The target is a DUF2283 domain-containing protein from Actinomycetes.

Target sequence: MRVTFDAEDNVGYIHFVEEPMPDRSARRIVAEDERGSAVVLDFDGEGRLIGVELLSARRQLHPDLLGTADRVG

Starting antibody Fv, numbered sequentially along each chain: VH: QVQLQQSGTELMRPGASVKISCKAFGYTFTDFTINWMKQRPGQGLDWIGYINPFFILTTNNRKFKGKATLTVDRSSSTAYMELSSLTSEDSAVYYCARGYYVDLAFDYWGQGTLVTVSA VL: DIVLTQSPTYLAVSLGQRATISCRASESIKGIYGNLLHWYQQKPGQPPKLLIYRASDLESGIPARFSGSGSRTDFTLTINPVETDDVATYYCQQSFLSKVTFGSGTKLEIK

Co-folded model of the target and the binder:
């Protein structure tokens, strides 16, 4: 499990599977937390969970988890 | 060959409802979303919403909440959009288009369905 | 909602010249899958046709004289060289967080 963080856009991603990044055939569900910030679930073509995108990462990720993140951007 | 075929022109009276179909051919129906767009004559495009046919989930533009109802029949690879309480503002061409789940780029579009609501 | 501001509204370009169309988003539309900005061509009586997806990727079957660039909020469609077949209206579209908006369009004419 690998966490990436784009500090400029405040976007985090939890990767449950190893690289490469999901292609265009991955499926998505967009949900919101209690403050209305997006939490996006990514699934492979067989409906298996492969990742989670956090659109307010500094608030939505526990500090310990965010602290392990690879910086991207 | 990928194709989206829409139902034909609808001539409607105010207050009525209309249901437009979009039948998909040439691909695995659940691999893509189906999106609906409205275009009034000489105007730009408004996104109405989409159906995720894999999970049978919908997302609607807030602008069309209560106006448009999106449904899908996976067994016939057909998406539907129902427009309720029609007014002259609903007179437009309506398109369905398939989109990739992750980027909602619309690579194939239906031919369009003209809906005319007479005053 | 993310507003896409397209400019210019009307563009007249001589055959063989470069056309440049701008699309600016009211907030960043970059996510894990890249910049979620797409470009379409629409001719009268036809549905839109996808030209460019994810800001810069050329759709299969589209001539290489179409190209896209930009990131986050500022995006450009370039047509070089412009040909008579390019007379059409061009739209940008974003899809950030699975919510879609379109730009208001740019009408390209040959002068």

All structures and binding outcomes here were computed, and none was measured in an assay.

Trial 1, heavy F54W with light S98G, gave a binder likely tighter than the starting design. In CDR-H2, F54 had rested against target R27 and G47. The larger indole kept R27 and reached target F43, which heavy F55 let go. Light 98 only grazed target V30 either way, so the tryptophan seemed the likelier contributor, though it was never tested alone. The pair was kept as the new parent.

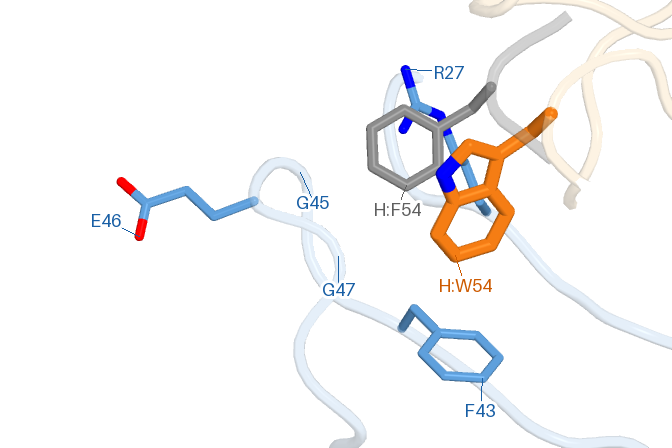
Heavy F54W near target R27, F43 and G47, with the old side chain gray, the new one orange and target residues blue. These views use one predicted model apiece and draw its polar contacts as dashes; only those that persist from model to model count as bonds in the text.

With heavy Y50E/D103L applied in trial 2, binding was presumably much reduced. Y50 had only brushed target V30, but D103 in CDR-H3 had formed a salt bridge with target R24, which leucine cannot do. No reliable pose emerged, so the lost charge pairing was only a suspect.

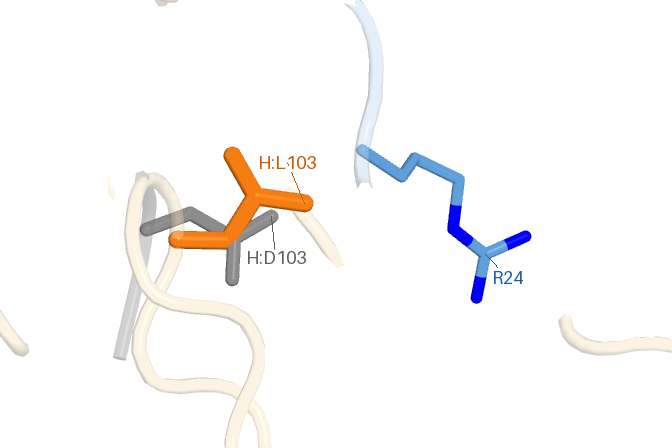
Heavy D103L beside target R24.

In trial 3, heavy W54F/Y101F/V102T with light F96Y pushed predicted binding downward. Heavy F101 still lay against target R27, and light Y96 against target L55. However, heavy 54 returned to its original contacts, and the more polar T102 barely reached the target loop where valine had nestled against R24, A26 and R28. That looser packing may have outweighed a new salt bridge from light R54 to target D23.

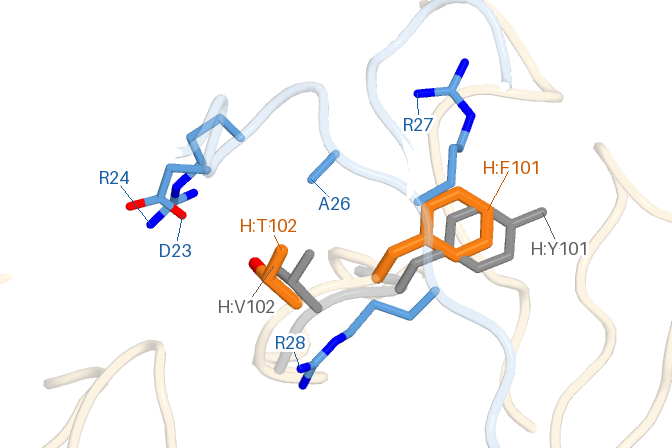
Heavy V102T and Y101F with target D23, R24, A26, R27 and R28.

Trial 4, heavy Y50D/D103Y, was likely far looser than the parent. As in trial 2, an acid went in at heavy 50, the acid facing target R24 came out, and the complex could not be placed with confidence. Either swap could have been responsible.

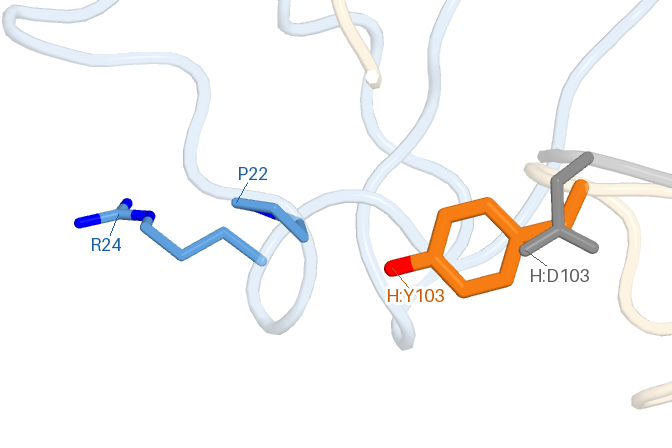
Heavy D103Y near target P22 and R24.

With heavy W54F/Y100F/V102T applied in trial 5, binding was presumably reduced. F100 stayed against target R24, and this time T102 kept valine's packing and hydrogen-bonded to the R24 backbone. Heavy 54 again gave up target F43, while the light chain's polar contacts around target D6 and D9 were reshuffled. The contacts offered no clear explanation, although trial 3 had shared both W54F and V102T.

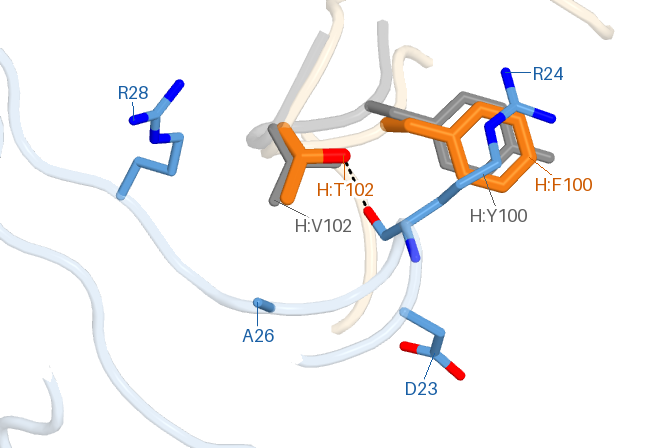
Heavy V102T and Y100F with target D23, R24, A26 and R28.

Trial 6, heavy Y50W/Y100T with light I32D/F96Y, drove predicted binding sharply downward. No dependable pose was found. Light I32 in CDR-L1 had packed against target Y13, M21 and E53, so aspartate plausibly replaced a useful hydrophobic surface with a charge repelled by E53. Heavy Y100T also removed a ring from beside target R24.

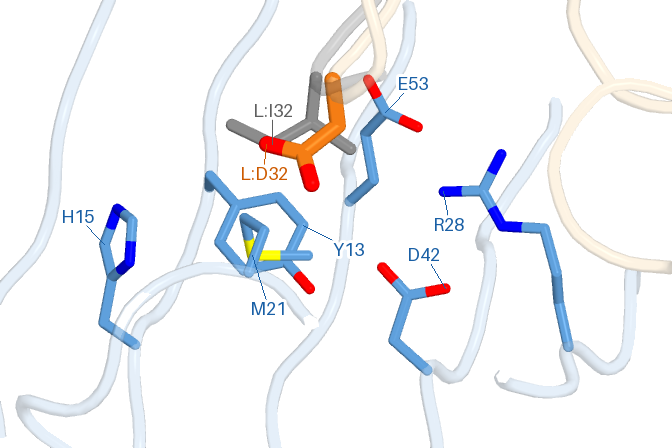
Light I32D laid onto the parent's pose, with target Y13, H15, M21, R28, D42 and E53.

Trial 7, light I32Y/Y33H/F96I, was likely tighter than the parent. Y32 kept the backbone hydrogen bond to target E53 and spread its ring across target Y13, H15 and E53. Where light Y33 had leaned on target M21 and R28, histidine hydrogen-bonded to R28 and D42, and light I96 still covered target L55. A broad ring next to a compact polar one seemed to suit this partly aromatic, partly charged surface. All three swaps were carried forward.

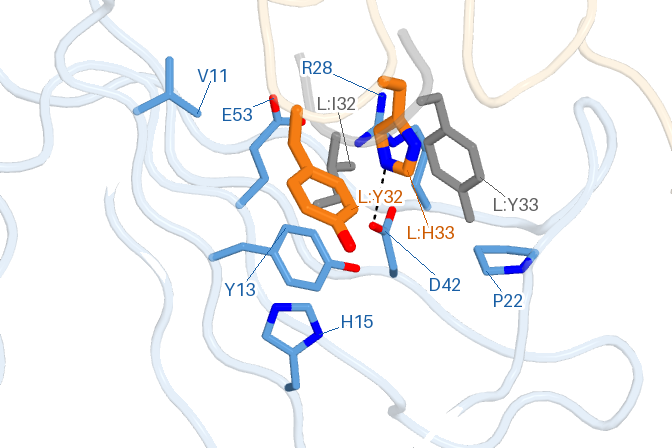
Light I32Y and Y33H among target V11, Y13, H15, P22, R28, D42 and E53.

With heavy F55L/V102R and light S28Y/R54E applied in trial 8, binding was presumably reduced. Heavy L55 kept target I29 but lost F43. Heavy R102 retained valine's backbone hydrogen bonds while bringing a positive charge close to target R24, probably at a cost. Light E54 removed a similar repulsion but made little contact with R24, and light Y28 merely skimmed target E8 and D9.

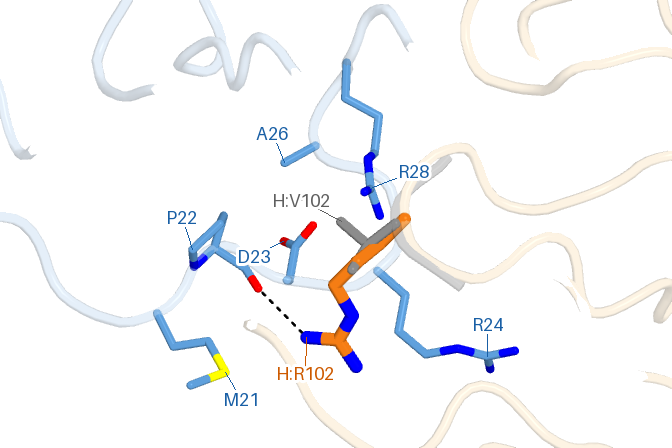
Heavy V102R beside the target loop from M21 to R28.

In trial 9, heavy N52D/V102Y with light I29V/L36F pushed predicted binding upward. Heavy D52 traded a hydrogen bond to the target R28 backbone for a salt bridge with R27, which heavy D31 released. Heavy Y102 lay against target P22, R24 and R28, pairing its backbone with those of R24 and A26. Light F36 reached target R28, which leucine had not, while light 29 stayed out of contact.

Nearby, heavy Y101 gained a hydrogen bond to target R27, and light Y32 one to target T4. Acids and aromatic rings are natural partners for arginines, which may explain the gain, though no swap was isolated. This became the parent.

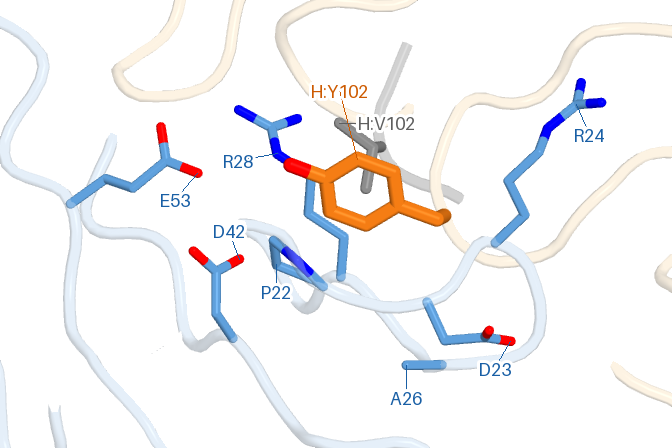
Heavy V102Y with target P22, D23, R24, A26, R28, D42 and E53.

Trial 10, heavy Y102V/D103T with light Y32R/H33Y, was likely looser than the parent. Heavy V102 held only target R28, and T103 lost the salt bridge to target R24. Light R32 gave up tyrosine's hydrogen bonds to target T4 and H15, although light Y33 still bonded to target D42. The pose shifted, and heavy D52 parted from target R27.

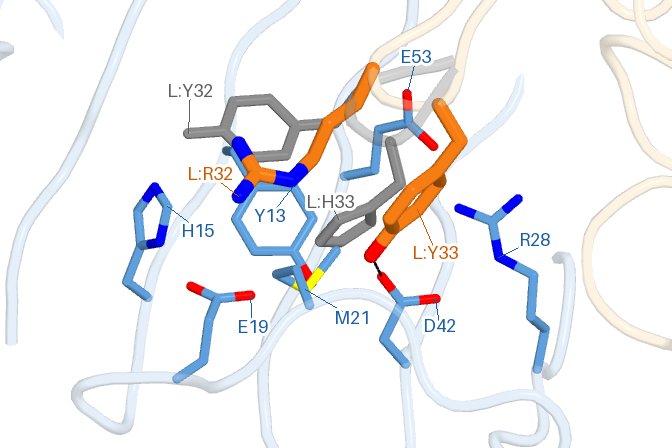
Light Y32R and H33Y with target Y13, H15, M21, R28, D42 and E53.

With light Y32I/H33R/I96F/K99P applied in trial 11, binding was presumably much reduced. R33 formed a salt bridge with target D42, and F96 preserved the contacts with target R28 and L55. However, I32 no longer reached target T4, V11 or H15, and proline erased the salt bridge from light K99 to target E32. Heavy Y102 also slipped off target R24. The new charge pair apparently could not make up for these losses.

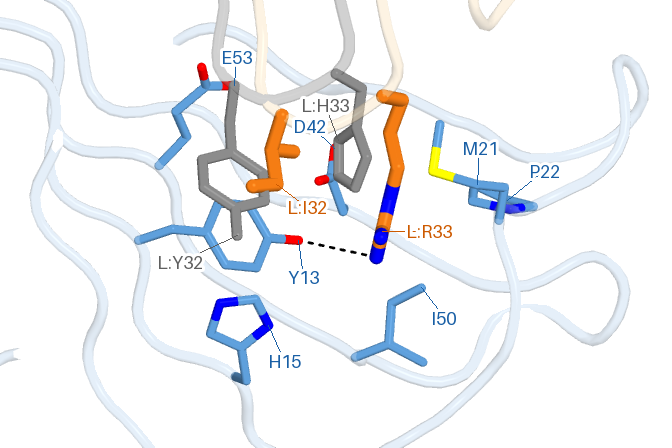
Light H33R and Y32I with target Y13, H15, M21, P22, D42 and E53.

Trial 12, heavy Y102T with light Y32R, nudged neither site far from its partners but pushed predicted binding downward. Heavy T102 hydrogen-bonded to target R24 and R28 but lost P22 and the backbone pairing with A26. Light R32 lay along target Y13 and E53 without forming a salt bridge or reaching T4 and H15. Heavy D52, F55 and Y101 also lost interactions with target R27, suggesting that the tyrosines helped seat the wider interface.

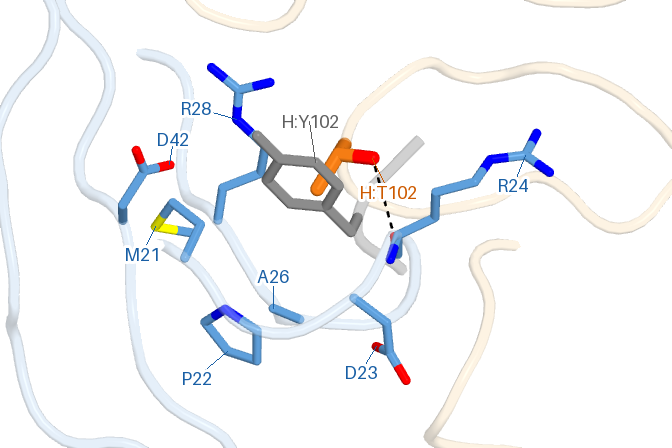
Heavy Y102T with target M21 to R24, A26, R28 and D42.

Trial 13, heavy Y100R/A105P with light G31T/Y53L, was likely far looser than the parent and yielded no trustworthy pose. Heavy Y100 and light framework Y53 had both packed against target R24. Removing those rings and adding a like charge probably left that arginine poorly accommodated. Heavy A105 and light G31 had hardly touched the target, but their replacements may have strained the loops.

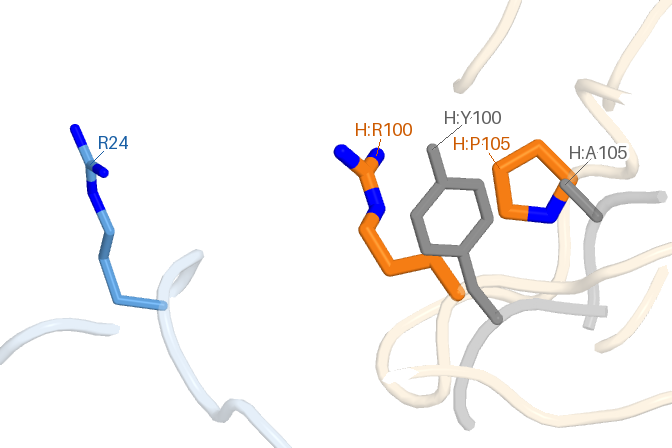
Heavy Y100R and A105P beside target R24.

With heavy Y100Q/Y102F and light Y32H applied in trial 14, binding was presumably much reduced. Heavy Q100 still touched target R24, and F102 kept tyrosine's packing but lost the backbone bond to R24. The shorter light H32 missed target T4, V11 and H15, and heavy D52 and Y101 again lost their polar contacts with target R27. A ring alone seemed insufficient at heavy 102 or light 32, though the glutamine may have shared the blame.

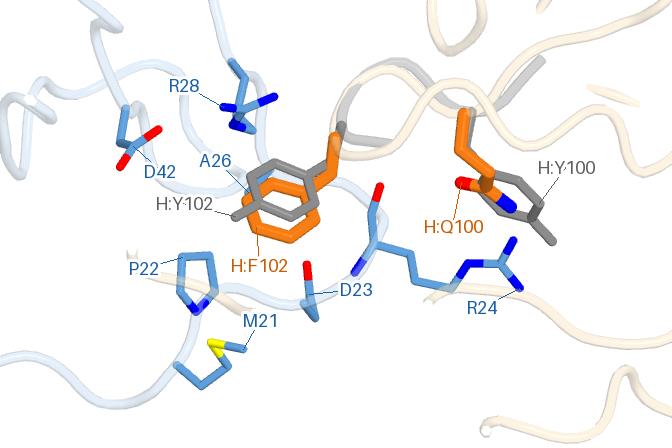
Heavy Y102F and Y100Q with target M21 to R24, A26, R28 and D42.

In trial 15, light G31Y/Y32I/I96N/L97Y sent predicted binding steeply downward. Y31 gained packing against target R28 and E53 and a hydrogen bond to D42, while Y97 settled against target A38 and L55. But I32 lost tyrosine's hydrogen bonds, including the backbone bond to E53, and polar N96 left both R28 and L55. Light K30 also lost its salt bridge to target D9. The added rings appeared to be poor compensation for the established contacts.

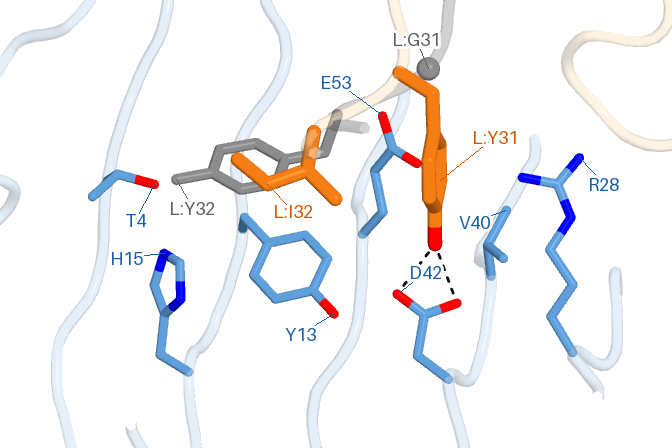
Light Y32I and G31Y with target T4, Y13, H15, R28, V40, D42 and E53.

The best design overall came from trial 9, with a confidently modelled interface and predicted binding far better than at the start. It carried heavy N52D/F54W/V102Y and light I29V/I32Y/Y33H/L36F/F96I/S98G.

Final sequence: VH: QVQLQQSGTELMRPGASVKISCKAFGYTFTDFTINWMKQRPGQGLDWIGYIDPWFILTTNNRKFKGKATLTVDRSSSTAYMELSSLTSEDSAVYYCARGYYYDLAFDYWGQGTLVTVSA VL: DIVLTQSPTYLAVSLGQRATISCRASESVKGYHGNFLHWYQQKPGQPPKLLIYRASDLESGIPARFSGSGSRTDFTLTINPVETDDVATYYCQQSILGKVTFGSGTKLEIK

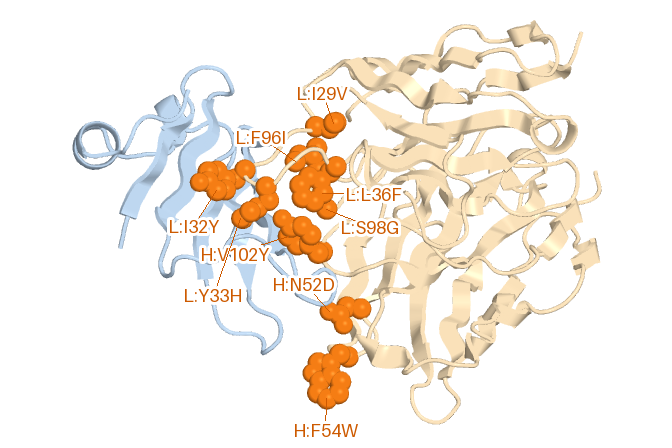
The final complex, with the target pale blue, the binder pale orange and side chains that differ from the start as orange spheres.

The predictions favored meeting the target's R24, R27 and R28 loop with acids and aromatic rings. That meant aspartates at heavy 52 and 103, tyrosines at heavy 100 to 102 and light 53, and phenylalanines at heavy 55 and light 36. Against the target's strands, they favored tyrosine at light 32 to span T4, Y13, H15 and E53, histidine at light 33 for D42, and a hydrophobic side chain at light 96 for nearby L55. Light K30, R72 and K99 supplied positive partners for target D9 and E32.

Designs were predicted to fare worse when they added positive charge near target R24, removed heavy D103, replaced heavy Y50 or Y100, or gave up the tyrosine at heavy 102 or light 32. Since every trial combined swaps, the evidence for these groups of residues was firmer than for any single one.